# Editing a minibinder against a leucine-responsive regulatory protein

The site on this Roseobacteraceae leucine-responsive regulatory protein posed a mixed chemical problem. An exposed strand edge offered backbone groups for hydrogen bonding, while the neighbouring helix and loops presented greasy, aromatic and polar side chains. A binder had to pair with the strand and fit the uneven surface beside it. All structures and outcomes described here are predictions from a structural model, plausible but not verified by experiment.

Target sequence: MLDDTDRRILRYYQSDPDMSASILAEQAGVTATTLSRRLERMRDIGVLKGVRSVINWPALGYEVEVSLRVTLDKTQPRAFDEFIAAARQVAEVIEIQTFLGQVDVRLSVIARDMAHYQQLYRDQLLVLPHINDIEALMQVARVKGQESLPL

Starting binder sequence: SNIKSQKLYIVVKGKNGEDIEVGIIKKDGLVKLFIKANGEIVLEMKAPKISDEDLEKTKKKLKKYLEEDDFKFVMEYVKMFLNN

Folding the sequences together gives this model.
Amino acid sequence: MLDDTDRRILRYYQSDPDMSASILAEQAGVTATTLSRRLERMRDIGVLKGVRSVINWPALGYEVEVSLRVTLDKTQPRAFDEFIAAARQVAEVIEIQTFLGQVDVRLSVIARDMAHYQQLYRDQLLVLPHINDIEALMQVARVKGQESLPL
Amino acid sequence: SNIKSQKLYIVVKGKNGEDIEVGIIKKDGLVKLFIKANGEIVLEMKAPKISDEDLEKTKKKLKKYLEEDDFKFVMEYVKMFLNN
């Protein structure tokens, strides 16, 4: 169970995870010892799952991002397992989600440019097993891409 | 595997704030292409292959609604998809 102090720690931590422990403790109004103990407890109970690097793909030259919506041939009993296993091997597929509806699987795909995406689509994505239908959704603009928890 | 359909769907704002949708569907040996502006179909065609003449009609319609950079981007993706 999180108290007000825990919520205050997370509020500052999520804004700047590179902040030193002493500065974070000061902003949260706790001692460094209290901060360390509370963060460890939050990790132990699964509230704080970890820290990871967020990389700006466009800055590395990945200018194409496509959402692929896939429906599988469900007459094949291993369709999901085989499709997902194959999709995981495609480096440019950065997210895979499964659904219990009209769409079976969604892939997030990045590529350097349209030529790279065309090659990737033809040579690596369309060859994935058990595809019945595949729909590429492309947006010209992203409106909101980073979230902060309302703490 | 035998893919039954491939679809492309692009959403973009027009130069006057219109909601422009471009869709291409490859299914049953036919290609359907449509453009919607604010939910209304403003171009629609269906053929075994989109001809050069049909592609010019598509370009003309998109130029009416899209700024030059958006037009170029959309057409690049449309051409890529049609050539798959």

The 84-residue starting design laid its first strand along target residues Asn132 to Met138 and rested its second helix against target Met114, Tyr117 and Gln118. Every edit was made in the binder, and each mutant was compared with the current lead, the best design up to that point.

## Mutant 1: Ser5Ala

Binder Ser5, in the first strand, paired through its backbone with target Asn132 and Ile134 and hydrogen-bonded to Asp133. With alanine there, the design ranked about the same, and the edit was not kept. The pairing survived and the backbone supplied a bond to Asp133, so the hydroxyl appeared dispensable.

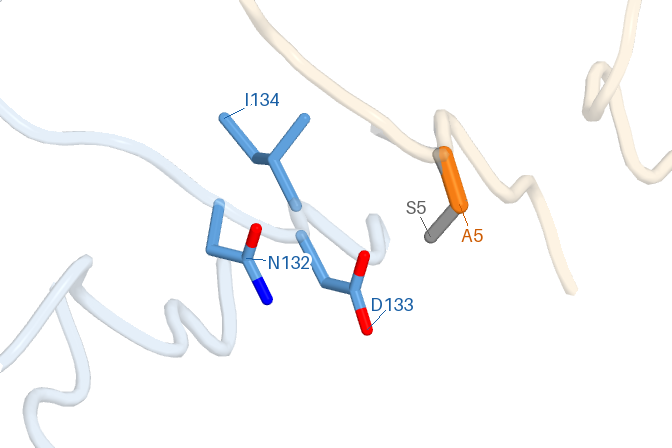
Ser5Ala is shown beside target Asn132, Asp133 and Ile134, with the old side chain gray, the new one orange and target residues blue. Only one of the repeated predictions is pictured each time, with dashes for its possible hydrogen bonds; the description keeps to bonds found in a majority of the models.

## Mutant 2: Gln6Phe + Ile10Phe

On the same strand, Gln6 hydrogen-bonded to target Tyr121 and lay against Leu126 and Ile134, while Ile10 only grazed target Met138. This mutant ranked far worse and was dropped. The model could not place it with confidence, so no new contacts could be read. Phenylalanine cannot replace the glutamine's hydrogen bond, and either ring may have crowded the interface, but neither edit was tested alone.

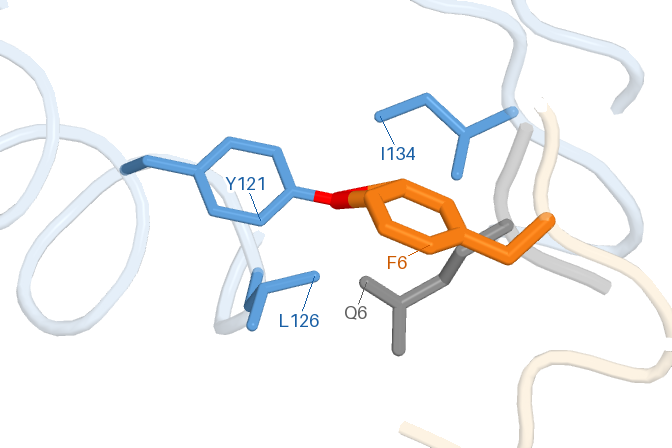
Gln6Phe is shown with target Tyr121, Leu126 and Ile134.

## Mutant 3: Ile3Arg

Ile3, in the binder's opening loop, nestled against target Leu126 and Ile131. Arginine was predicted to bind more weakly, and the starting design remained the current lead. The new side chain left that hydrophobic patch and only brushed target Asn132, with which binder Lys4 lost its contacts. New polar links, including a salt bridge from binder Lys7 to target Asp133, apparently could not repay the lost packing.

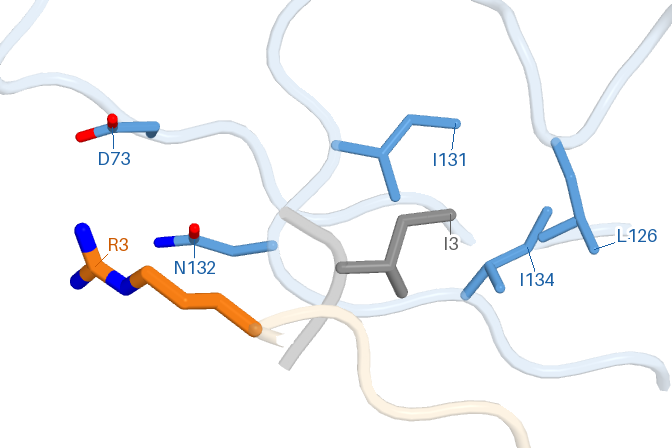
Ile3Arg is shown with target Asp73, Leu126, Ile131, Asn132 and Ile134.

## Mutant 4: Lys7Arg + Tyr77Phe

Lys7 paired with the backbone of target Ile134 and Ala136 and leaned on Glu135. Tyr77, in the second helix, covered target Met114 and Met138. Together the edits left the ranking essentially unchanged and were set aside. Arg7 reproduced the lysine's contacts, while Phe77 also reached target Val66 and Tyr117. This wider hydrophobic footprint brought the pair no evident benefit.

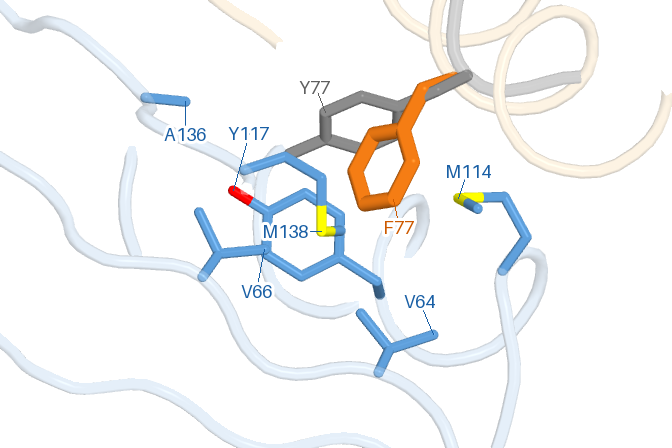
Tyr77Phe is shown among target Val64, Val66, Met114, Tyr117, Ala136 and Met138.

## Mutant 5: Ser1His

The binder's first residue, Ser1, skimmed the target loop from Leu128 to Ile131. Histidine was predicted to be tolerated, without an advantage, and was not adopted. It hydrogen-bonded to the backbone of target Leu126 and touched Val127, and binder Val11 gained a backbone bond to target Val140. Contacts made by a flexible chain end may simply have been worth little.

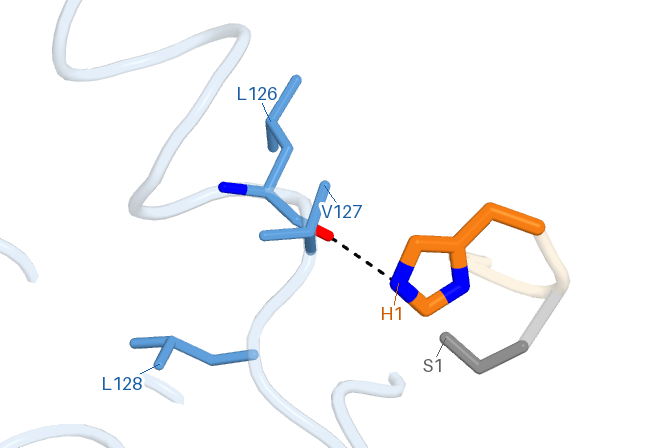
Ser1His is shown near target Leu126, Val127 and Leu128, with the old binder laid onto the new pose.

## Mutant 6: Met80Gln

Met80, in the second helix, rested on target Tyr117 and Gln118. The modelled interaction was about as strong with glutamine, so the current lead stood. Gln80 lay against target Met114 and Gln118, suggesting that a polar side chain of similar length could serve here.

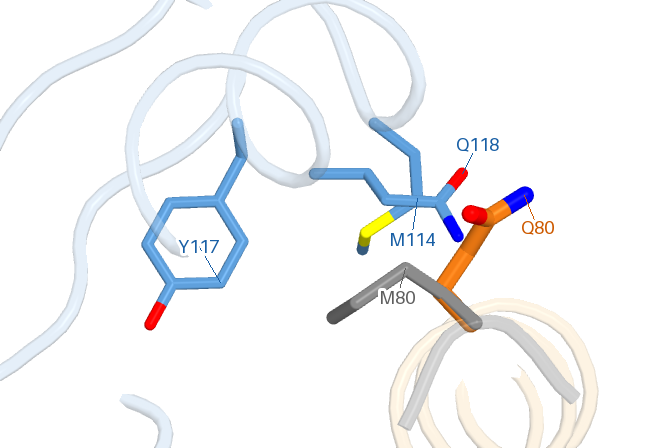
Met80Gln is shown with target Met114, Tyr117 and Gln118.

## Mutant 7: Gln6Glu + Met80Gln

These edits replaced the glutamine bonded to target Tyr121 and the methionine lying on target Tyr117 and Gln118. The pair ranked level with the current lead and was not carried forward. Glu6 kept the bond to Tyr121 and the packing on target Leu126 and Ile134, while Gln80 sat as before. Glutamate has nearly the shape of glutamine and can also accept a hydrogen bond, which probably explained the tolerance.

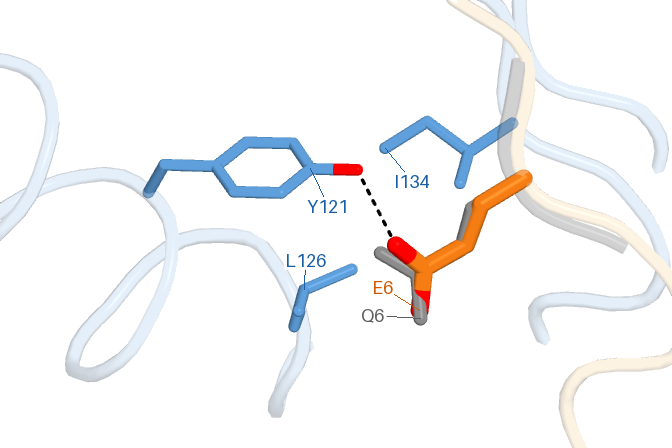
Gln6Glu is shown with target Tyr121, Leu126 and Ile134.

## Mutant 8: Ser1Thr

Threonine replaced the terminal serine, which had only faint contact with target Leu128 to Ile131. Predicted binding hardly moved, and serine stayed. Thr1 just grazed target Leu126, again suggesting that this position mattered little. Farther away, binder Met80 and Asn84 gained hydrogen bonds to target Gln118, with no net benefit.

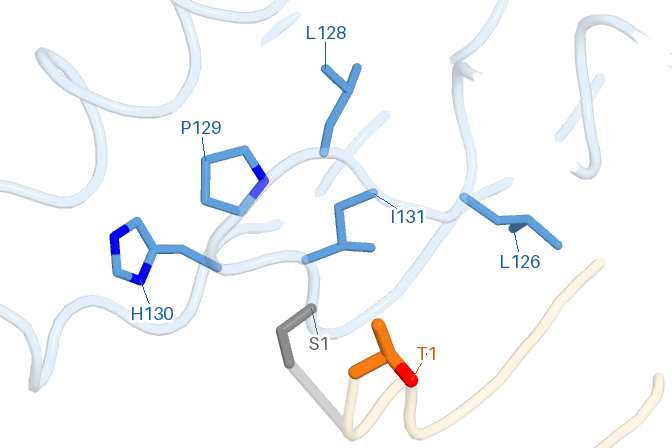
Ser1Thr is shown near target Leu126, Leu128, Pro129, His130 and Ile131.

## Mutant 9: Lys4His

Lys4, just before the binder's strand, touched target Asn132 and bonded to it backbone to backbone. The histidine mutant ranked neither better nor worse and was passed over. Both contacts persisted, so the position seemed to depend more on its main chain than on a positive charge.

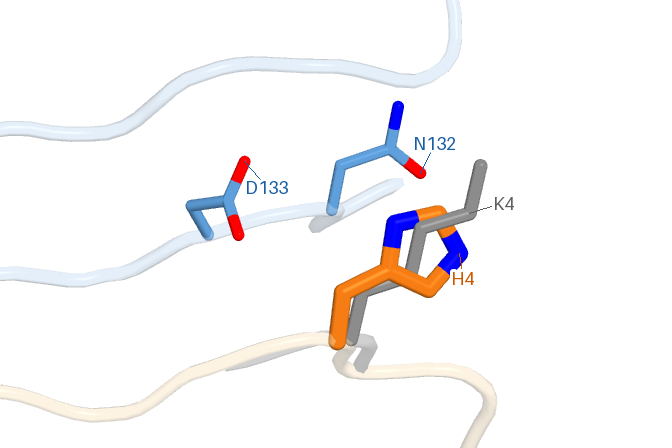
Lys4His is shown beside target Asn132 and Asp133.

## Mutant 10: Phe71Val

Phe71 sat in the second helix and had no lasting contact with the target. The valine mutant was predicted to bind more tightly and became the current lead. Val71 also stayed clear of the target, but binder Leu8 now touched target Ala136, Val11 paired with target Val140, and Phe81 met target Tyr121. Removing a large ring may have let the helix and strand settle differently. The Leu8 and Val11 contacts had also appeared in mutant 7, however, so they could not explain the gain alone.

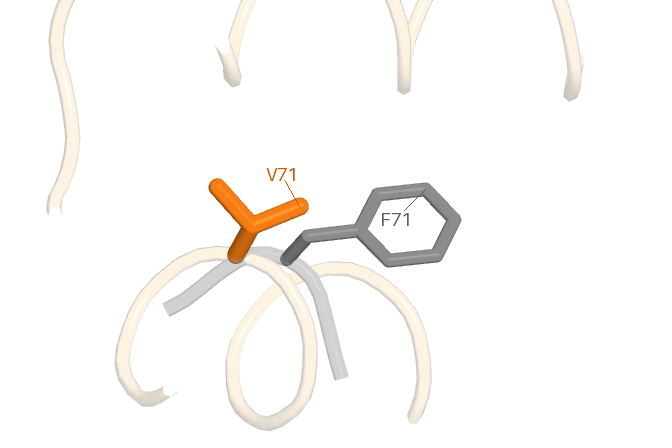
Phe71Val is shown with no target residue close enough to be drawn.

## Mutant 11: Tyr9Phe

Tyr9 paired with the backbone of target Ala136 and Met138, and its side chain lay on Glu135. Removing the hydroxyl made no appreciable difference to the ranking, and the current lead was unchanged. Phe9 preserved those contacts, so the ring appeared sufficient. A hydrogen bond from binder Asn84 to target Arg122 disappeared at no evident cost.

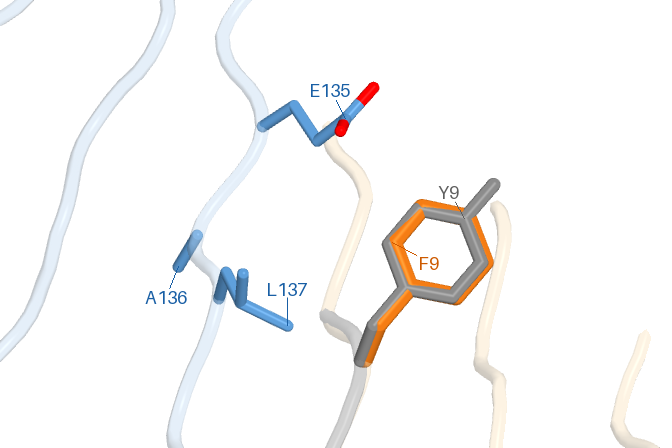
Tyr9Phe is shown with target Glu135, Ala136 and Leu137.

## Mutant 12: Ile3Arg

In the current lead, Ile3 still covered target Leu126 and Ile131. Here arginine was predicted to be severely damaging, and it was rejected. Arg3 again made only glancing contact with target Asn132, and binder Lys4 stopped packing on that residue, although Val11 picked up target Leu137. Losses in both backgrounds suggested that the patch needed nonpolar cover, which a charged side chain supplies poorly.

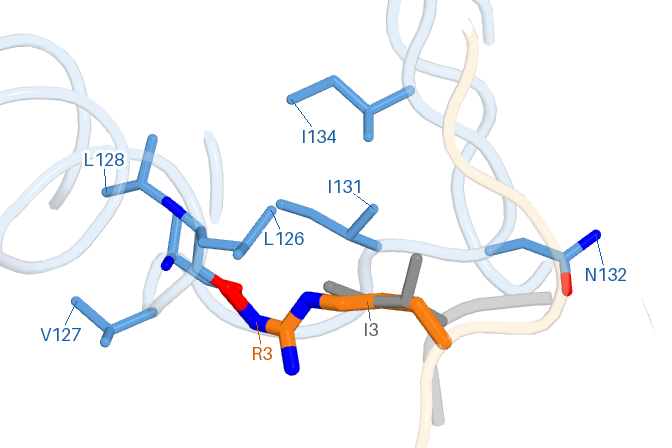
Ile3Arg is shown with target Leu126, Val127, Leu128, Ile131, Asn132 and Ile134.

## Mutant 13: Phe73Trp + Met80Val

In the second helix, Phe73 bridged target Met114, Met138 and Val140, while Met80 touched target Met114, Ala115 and Gln118. The modelled interaction became weaker, and the pair was discarded. Trp73 found no stable contact, and Val80 retained only Met114 and Gln118. Binder Val11 also lost its pairing with target Met138 and Val140, and Val12 came off Val140. The larger ring may have unsettled that end of the strand, though valine, which is shorter and less suited to a helix, could have shared the blame.

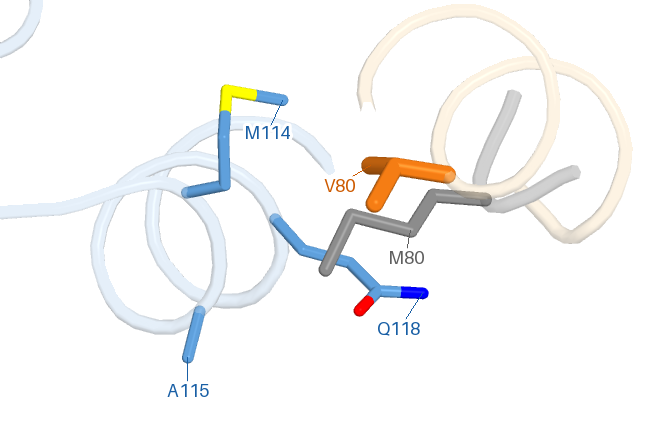
Met80Val is shown with target Met114, Ala115 and Gln118.

## Mutant 14: Tyr9Phe + Tyr77Ala

Tyr9 lay on target Glu135 within the paired strand, and Tyr77 reached from the helix to target Met114, Tyr117 and Met138. This mutant ranked better, and both edits entered the current lead. Phe9 kept its predecessor's contacts, Ala77 touched only Met114, and binder Leu8 gained target Met138. Because Tyr9Phe alone had been neutral on the same lead, Tyr77Ala was the likelier cause, though it was never tested singly. Alanine favors helices and may have freed space around Met138 that either tyrosine or phenylalanine would fill.

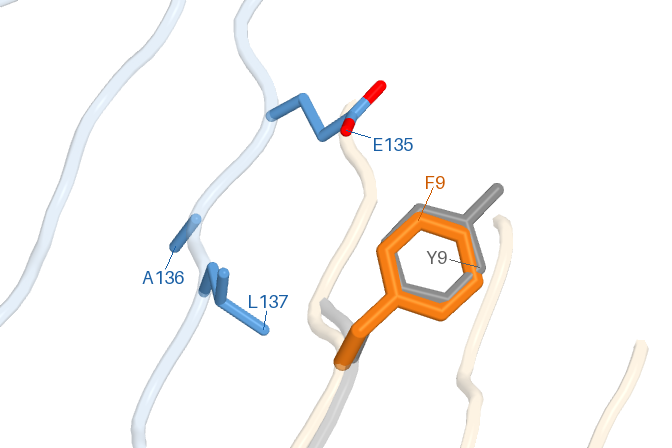
Tyr9Phe is shown with target Glu135, Ala136 and Leu137.

## Mutant 15: Val12Ala

Val12, at the far end of the paired strand, pressed against target Val140. Alanine was predicted to be advantageous, making this mutant the current lead. Ala12 still touched Val140, binder Asp70 now reached it too, and Val11 gained target Leu137. The smaller side chain probably allowed a closer approach.

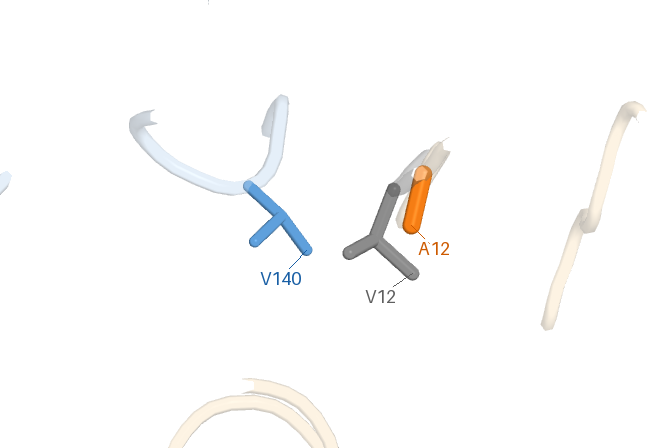
Val12Ala is shown against target Val140.

## Mutant 16: Leu8Met

Leu8 projected from the binder's strand onto target Ala136 and Met138. With methionine the design was predicted to bind worse, so leucine was retained. Met8 touched the same residues, leaving the result unexplained by contacts. A more flexible, unbranched chain may have filled the space less snugly.

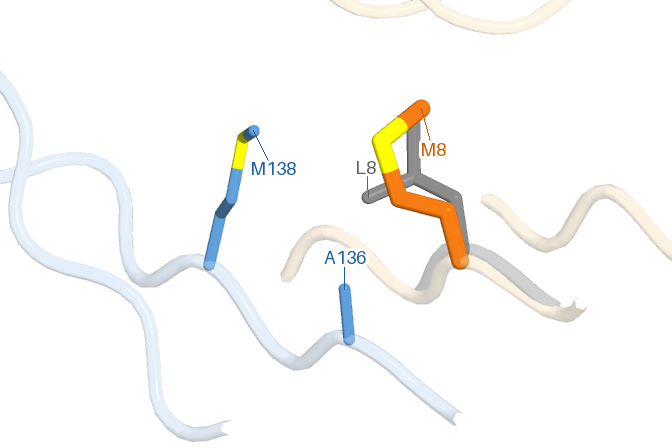
Leu8Met is shown with target Ala136 and Met138.

## Mutant 17: Glu76Gln

Glu76, in the second helix, lay alongside target Met114. Neutralizing it left the modelled interaction much as it was, and the edit was not taken up. Gln76 made the same contact, which likely relied on the side chain's carbon atoms more than its charge.

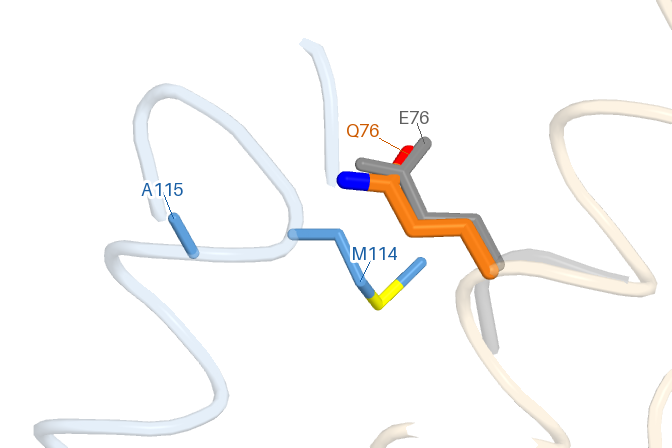
Glu76Gln is shown near target Met114 and Ala115.

## Mutant 18: Ser5Met + Phe81Tyr

Ser5 hydrogen-bonded to target Asp133 and paired with Ile134, while Phe81, late in the helix, rested on target Tyr121. The combination ranked worse and was not kept. Met5 held the pairing and lay on Asp133, and Tyr81 added a hydrogen bond to target Tyr117 and packing on Tyr117 and Ala136. Amid other rearrangements, binder Gln6 lost target Leu126 and Met80 lost target Met114. The new contacts may have displaced more useful ones, but the two edits could not be separated.

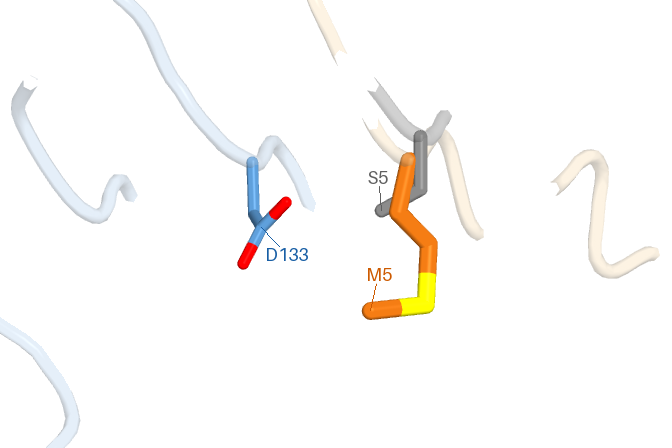
Ser5Met is shown beside target Asp133.

## The final design

The best design was mutant 15, carrying Tyr9Phe + Val12Ala + Phe71Val + Tyr77Ala. It ranked far better than the starting design, and its interface was predicted with confidence.

Final binder sequence: SNIKSQKLFIVAKGKNGEDIEVGIIKKDGLVKLFIKANGEIVLEMKAPKISDEDLEKTKKKLKKYLEEDDVKFVMEAVKMFLNN

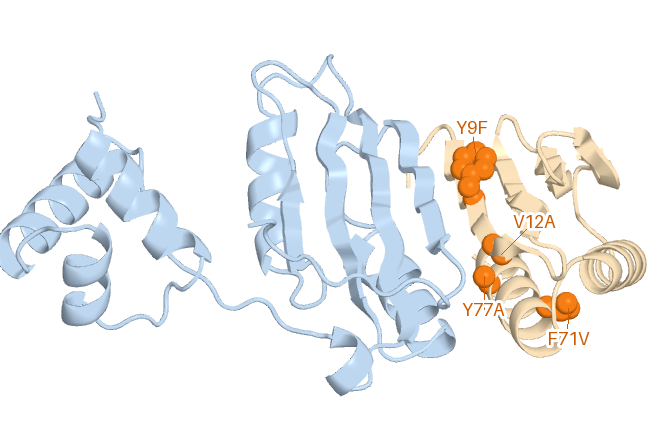
The final complex is shown with the target pale blue, the binder pale orange and the side chains that differ from the start as orange spheres.

## What this target wants from a binder

The predictions favored a binder whose residues 4 to 11 paired with the target backbone from Asn132 to Val140. Along this stretch, similar side chains were tolerated at positions 4, 5, 7 and 9. The more selective positions appeared to be Ile3, covering target Leu126 and Ile131, and Leu8, on target Ala136 and Met138, both best served by branched hydrophobic residues among those tried. Position 6 accepted glutamine or glutamate, each able to hydrogen-bond with target Tyr121.

On the helix, the best-ranked design kept Phe73 against target Met114 and Val140, and Phe81 against target Tyr121. Positions 76 and 80 tolerated glutamine. Smaller residues were favored at 12, at 71 outside the interface, and probably at 77.

The predictions argued against arginine at position 3 and methionine at 8. They also disfavored Gln6Phe + Ile10Phe, Phe73Trp + Met80Val and Ser5Met + Phe81Tyr, each judged only as a pair. Overall, the model rewarded trimming bulk around an intact strand pairing, while additional contacts alone were no reliable sign of tighter predicted binding.